Student: The target is a bacterial metalloregulator ArsR/SmtB family transcription factor.

Target sequence: MENVLKLMKALSDETKLRIMFLLLEEELCVCELESVLGMEQSRISHALRVLRESGLISERRQAKWMFYKAADLPLALKAYLTEEAETDPRSKGDRIAASELLSSDKPRSKRCPLRDKD

Starting binder: GEALEEIEREFRRALRAMGAFADALEELEEEAEKRGDEELLAKFDELHEELEEAFSRFLAFFVALKRALREEEEEENG

Modelled complex:
């Protein structure tokens, strides 16, 4: 974490928190985040850029896809996010939706049209 | 219980206020950069480390408090 102010702003932002709660457990792409959160791609992409620039998430490119996961977080921050993710009712709903999406019979490429080319 | 729900609600309220405070601090830093106020900018660099430590302790305190209150709740109900 290079900038505590960015961290404070991220923890006050509901969309960024929902994304963080999901990425603590799963590596997801934008399409999957859109599906789970029910938000427009541009809103998700903007939040992901801010979180990446804040050092809270990392990205991995595989072919033409970008995957995101939580970065290695300081102990206090990770403990807070983990505790909230397990007790916040909205986070529980988001995580159930993600689990169902990832465990479906459909391959991941069919859940995201841009991945069909792999 | 009711005490745990209230403290969780108030903590979220405190975090939102800290976000607004962070916005104000960023604006102040931007103004200092525009003016070329090198002394204030150097002070901000120093204070950011102090703020980071304080914020980390604040988060750790809340996690510990929440766990303690949950444990008391389980003892009363169990």
């Amino acid at each position: 974490m290079e900038n505590v102010l960015k961290l404070m702003k991220a923890l006050s932002d509901e969309t960024k928190l929902r994304i963080m709660f999901l990425l603590l457990e799963e590596e997801l792409c934008v399409c999957e985040l859109e599906s789970v959160l029910g938000m427009e791609q541009s809103r998700i992409s903007h939040a992901l850029r801010v979180l990446r620039e804040s050092g809270l998430i990392s990205e991995r490119r595989q072919a033409k896809w970008m995957f995101y996961k939580a970065a290695d977080l300081p102990l206090a921050l990770k403990a807070y996010l983990t505790e909230e993710a397990e007790t916040d009712p909205r986070s529980k709903g988001d995580r159930i939706a993600a689990s169902e999406l990832l465990s479906s019979d459909k391959p991941r490429s069919k859940r995201c049209p841009l991945r069909d080319k792999d | 219980g009711e005490a745990l729900e209230e403290i969780e609600r108030e903590f979220r309220r405190a975090l939102r206020a800290m976000g607004a405070f962070a916005d104000a601090l960023e604006e102040l830093e931007e103004e200092a950069e525009k003016r070329g106020d090198e002394e204030l900018l150097a002070k901000f660099d120093e204070l950011h480390e102090e703020l980071e430590e304080a914020f980390s302790r604040f988060l750790a305190f809340f996690v510990a408090l929440k766990r303690a209150l949950r444990e008391e709740e389980e003892e009363e109900n169990g």

Tutor: The structures and binding effects described here may be plausible, but all are computed, not measured.

Student: What does R16L/L59F do to the starting binder?

Tutor: Computed binding goes down sharply, and no reliable complex emerges. Originally, binder R16 only grazes target S12, while L59 on helix 2 nestles against target L11, L77 and Y80. Phenylalanine may crowd that patch, but the two substitutions cannot be separated.

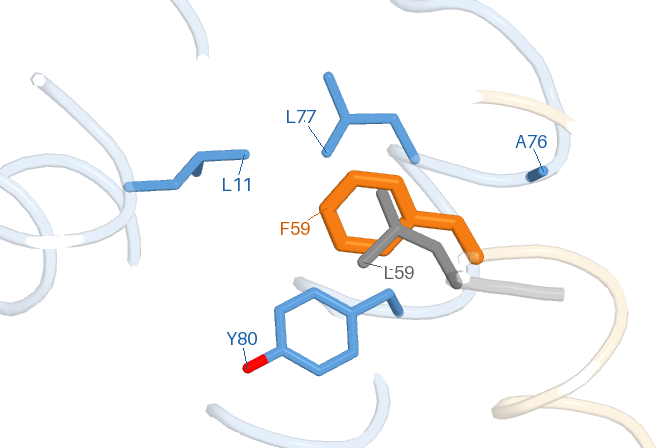
L59F near target L11, A76, L77 and Y80, with the old side chain gray, the new one orange and target residues blue. Here and below, any dashes link polar atoms that lie close in one sampled model; a bond that most other predictions lack is treated as absent in the text.

Student: How does L51V fare?

Tutor: It scores far below the start. On helix 2, leucine touches target V4 and M8, whereas valine reaches only V4. The shorter side chain probably leaves a gap in the hydrophobic packing.

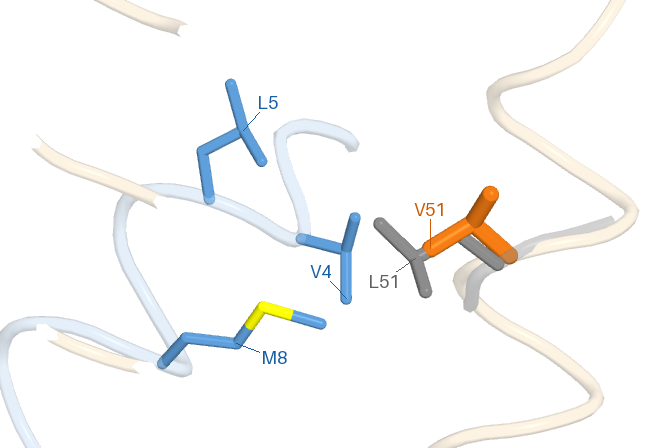
L51V beside target V4, L5 and M8.

Student: And M18Y, on helix 1?

Tutor: Predicted affinity falls. Both side chains lie against target M8. Elsewhere, binder H48 gains target V4 and L5, while K66 loses its packing against target T87. The rigid ring may shift how the binder sits.

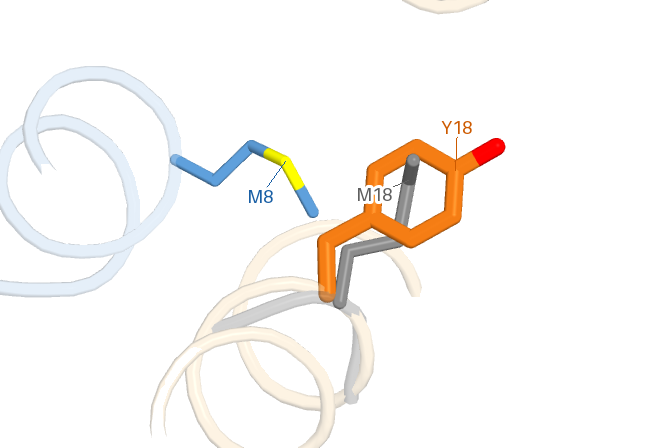
M18Y next to target M8.

Student: What about A22I/E29V/E52K?

Tutor: The calculation strongly disfavors it and finds no dependable binding arrangement. In the start, binder A22 sits against target L5, M8 and K9, E29 brushes target L5, and E52 meets target V4. Isoleucine may be too bulky for alanine's place, though any of these substitutions could contribute.

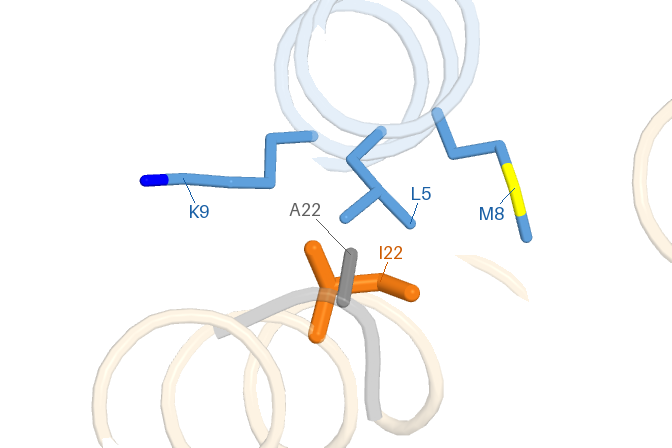
A22I with target L5, M8 and K9.

Student: What happens with K66H/R67K?

Tutor: It ranks about level with the start. At 66 on helix 2, histidine still touches target E83 and T87, but trades lysine's salt bridge to E84 and hydrogen bond to T87 for a hydrogen bond to E83. Binder K67 touches E83 without arginine's salt bridge. New contacts, from binder H48 to target V4 and binder F62 to target E84, may compensate.

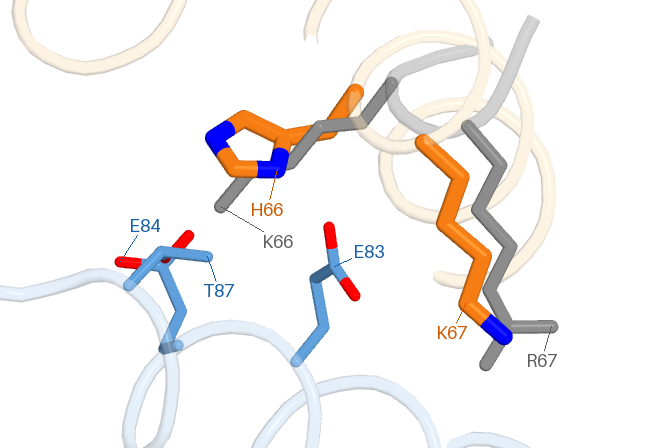
K66H/R67K near target E83, E84 and T87.

Student: And R67K alone?

Tutor: Computed binding is essentially unchanged. Position 67 loses its salt bridge to target E83, but binder K66 forms one while giving up packing against target T87. The neighboring positive charge seems able to stand in.

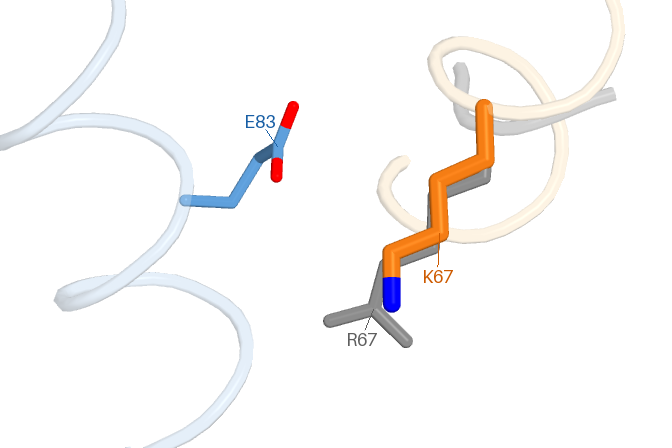
R67K beside target E83.

Student: How does E26Q/R70A compare?

Tutor: It ranks lower than the start. Binder E26 lies against target L5 and K9 and forms a salt bridge with K9; glutamine offers only a hydrogen bond to K9. Alanine at 70 drops the salt bridge to target E83. Losing either charge pair could explain the decline.

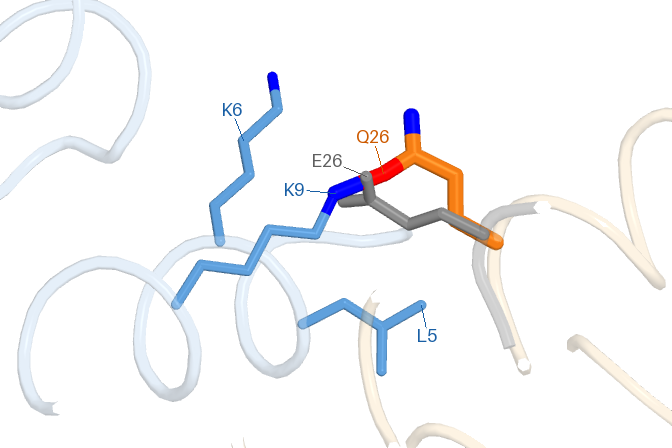
E26Q near target L5, K6 and K9.

Student: What does F55L do?

Tutor: Predicted affinity rises, making this the best design so far. Phenylalanine on helix 2 contacts target V4, L7, M8 and L11. Leucine keeps just L7 and L11, but binder H48 now meets target V4 and L5. A smaller hydrophobic side chain may let the helix settle more comfortably, even while touching less itself.

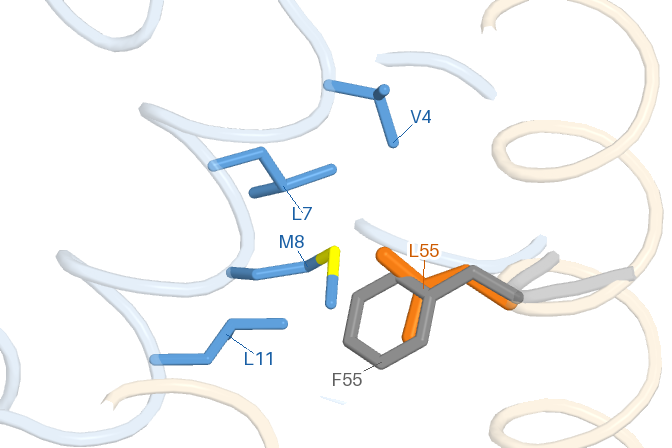
F55L among target V4, L7, M8 and L11.

Student: With F55L carried forward, what about R16K/E52I?

Tutor: It scores about the same. Lysine at 16 skims target S12 as arginine does, and isoleucine at 52 keeps the contact with target V4. Binder E26 loses packing against target L5 and K9, with little apparent net effect.

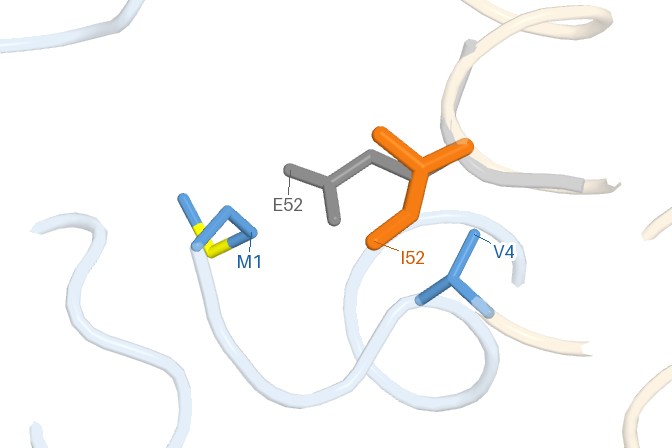
E52I beside target M1 and V4.

Student: And G19W/E52F/A60V?

Tutor: Computed binding goes down steeply. Binder G19 scarcely meets target M8, K9 and S12, whereas tryptophan presses against these and L11. Binder F52 reaches beyond target V4 to L7 and P74, and V60 makes fuller contact with target A76. Added contacts alone don't explain the drop. Tryptophan might wedge the surfaces apart, but it is not tested separately.

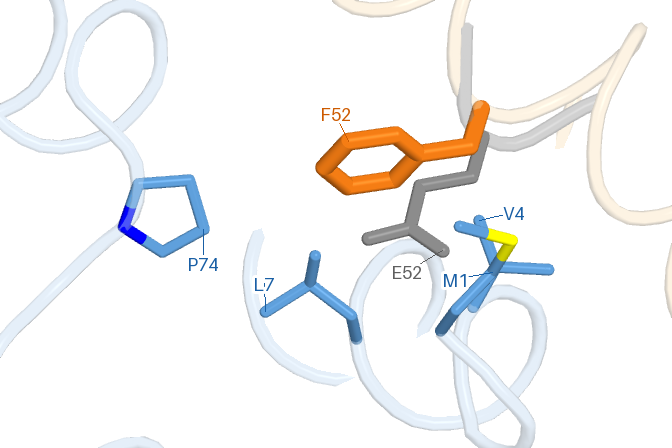
E52F near target M1, V4, L7 and P74.

Student: How does L15I/E26D/R70A come out?

Tutor: It scores below the best design so far. Binder position 15 switches from target Y80 to L11 and S12. The shorter D26 keeps the salt bridge to target K9 but loses packing against it and L5, and A70 gives up faint contacts with target E83 and T87. Binder L55 and L59 also lose target L11, so looser packing may be responsible.

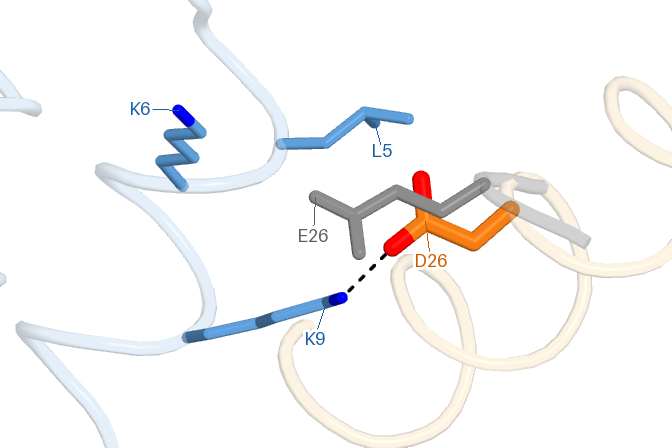
E26D with target L5, K6 and K9.

Student: What about E52Y/F62Y?

Tutor: This variant is favored by the calculation and becomes the best design so far. Tyrosine at 52 covers target M1 and L7 as well as V4, while the ring at 62 stays against target Y80. The wider coverage may outweigh contacts lost by binder L15, with target Y80, and L59, with target L11 and L77. Neither tyrosine can be credited alone.

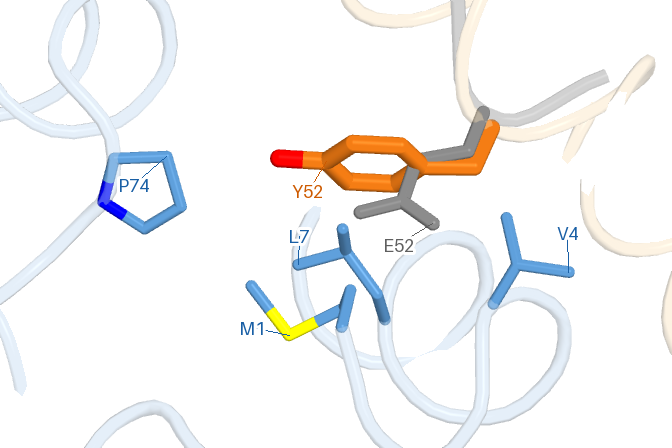
E52Y near target M1, V4, L7 and P74.

Student: Keeping both tyrosines, what does E8R/E33R do?

Tutor: Computed binding goes up, and both helix 1 substitutions carry forward. Neither glutamate has a stable target contact, but binder R8 forms a salt bridge with target D88 and touches E84 and P89. Binder R12 also gains salt bridges to target E14 and E84 and contact with L17. R33 stays off the interface, so matching this acidic patch is the likelier explanation, although E8R is not isolated.

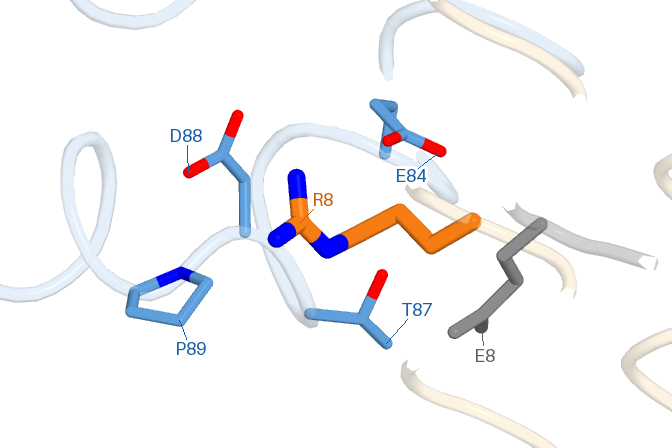
E8R beside target E84, T87, D88 and P89.

Student: And A22M/L25N/Y62M?

Tutor: Predicted affinity falls a long way. Methionine at 22 keeps target L5 but loses M8 and K9, and asparagine at 25 loses L5. At 62, methionine retains target Y80 but not the contact and hydrogen bond with E84. Binder E26 also loses its salt bridge to target K9. Both helices appear to fit less well.

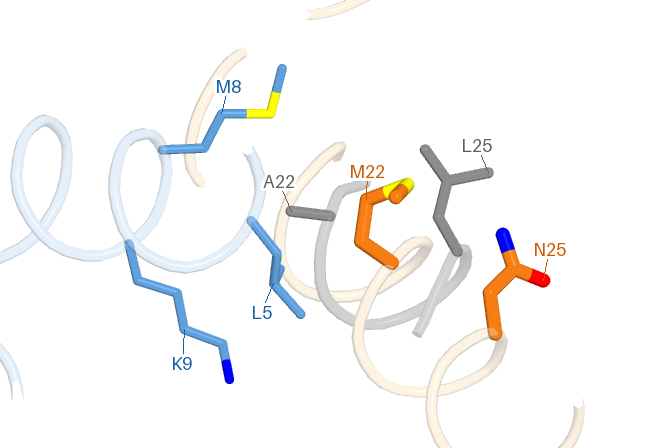
A22M/L25N near target L5, M8 and K9.

Student: What happens with L51F?

Tutor: It ranks lower. Phenylalanine adds target L5 to leucine's V4 and M8, but binder Y52 loses target M1 and P74, and V63 loses target A79. Since valine also fares poorly, this position seems to favor leucine's intermediate size.

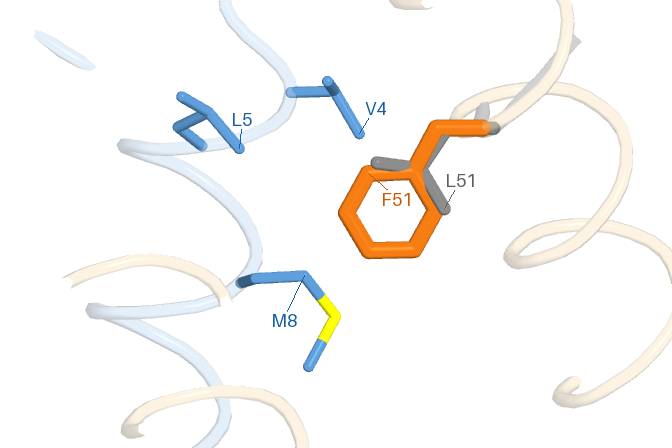
L51F with target V4, L5 and M8.

Student: How about R35K?

Tutor: Predicted affinity holds steady, so the best design so far stays. Neither side chain at this helix 1 position makes lasting contact with the target, and the charge is preserved.

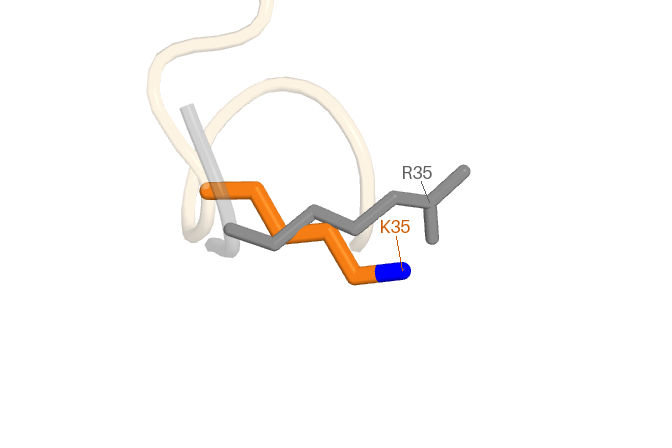
R35K, with no target residue close enough to be drawn.

Student: What does E5K/Y62Q give?

Tutor: It is heavily disfavored by the calculation. Binder position 5 loses a glancing contact with target P89. Glutamine at 62 still meets target Y80 but loses E84, including the hydrogen bond. Binder R8 also loses its salt bridge to target D88, and F11 parts from target Y80. As with Y62M, removing the ring may matter, though both variants carry other substitutions.

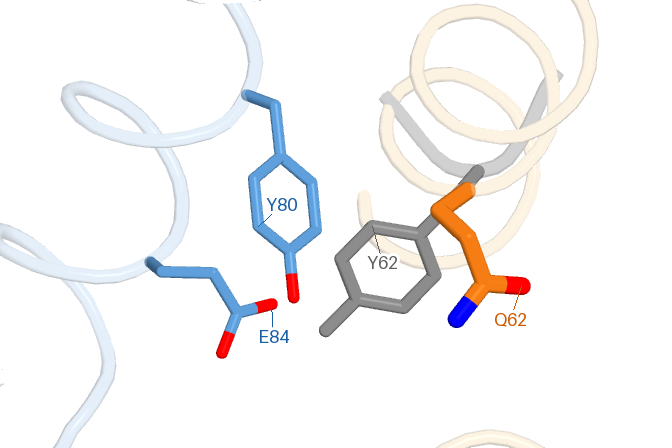
Y62Q beside target Y80 and E84.

Student: And L15V/L55E?

Tutor: It scores far below the best design so far. Valine at 15 exchanges target Y80 for L11 and S12. At 55, leucine's contacts with target L7 and L11 give way to glutamate's with L7 and M8, and binder L51 loses target V4. Burying a charge among hydrophobic residues is probably costly, though valine may contribute too.

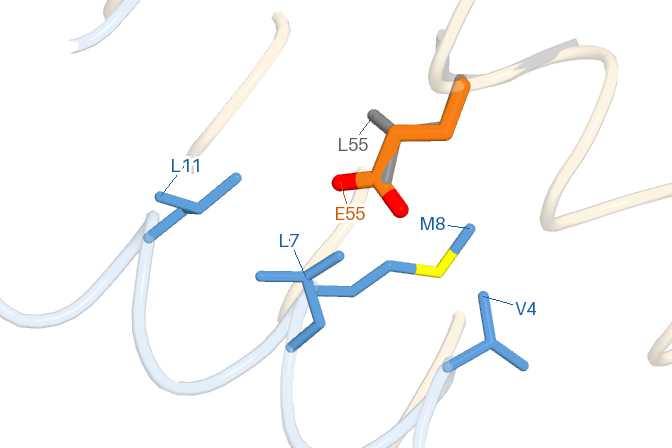
L55E among target V4, L7, M8 and L11.

Student: How does M18A/H48K/K66H fare?

Tutor: It ranks higher and is kept. Alanine at 18 largely withdraws from target M8, while lysine at 48 preserves contact with target V4 and L5. Histidine at 66 again replaces bonds to target E84 and T87 with a hydrogen bond to E83. Binder R8 moves its salt bridge from target D88 to E84 and hydrogen-bonds to the backbone of T87. Less bulk at 18 may help, which would fit M18Y, but no substitution is isolated.

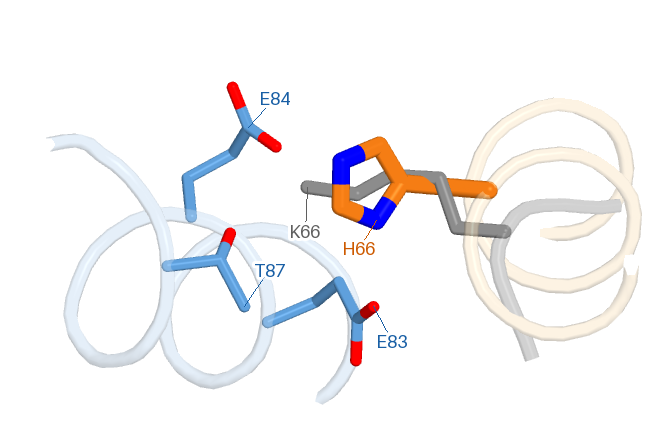
K66H near target E83, E84 and T87.

Student: Which design is best overall?

Tutor: That one, with predicted binding far above the start. It carries E8R/M18A/E33R/H48K/E52Y/F55L/F62Y/K66H.

Its sequence is: GEALEEIRREFRRALRAAGAFADALEELEEEARKRGDEELLAKFDELKEELYEALSRFLAFYVALHRALREEEEEENG

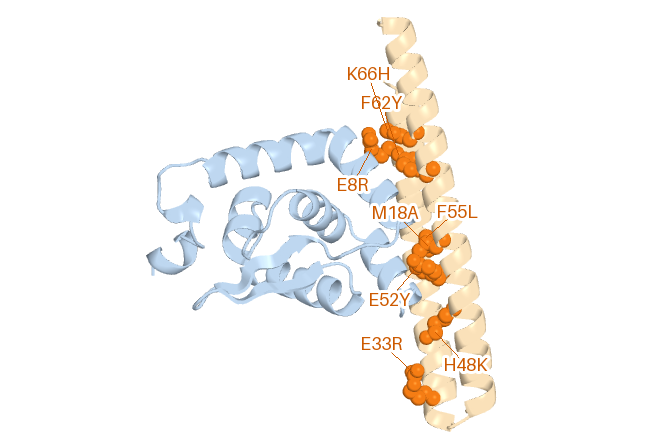
The whole final complex, with the target pale blue, the binder pale orange and side chains that differ from the start as orange spheres.

Student: So what does this target want from a binder?

Tutor: The predictions favor well-sized hydrophobic side chains against target V4, L5, L7, M8 and L11. On the binder, that means leucine at 51 and 55, the best-supported choices, and probably leucine at 25 and small residues at 18, 19 and 22. Binder Y52 extends this surface to target M1. A second cluster, binder F11, L15, L59, Y62 and V63, surrounds target Y80, with an aromatic ring apparently preferred at 62.

Around these patches, the predictions favor complementary charges. Binder D23 and E26 pair with target K9, binder R8 and R12 face the target's acidic E14, E84 and D88, and binder H66, R67 and R70 engage target E83, with some freedom at 66 and 67.

They suggest avoiding extra bulk at 18, 19, 22 and 59, resizing 51, placing a charge at 55, or shortening E26 while removing R70, although most of these warnings come from combined substitutions. Touching more of the target does not by itself raise predicted affinity; each side chain apparently has to fit without displacing its neighbors.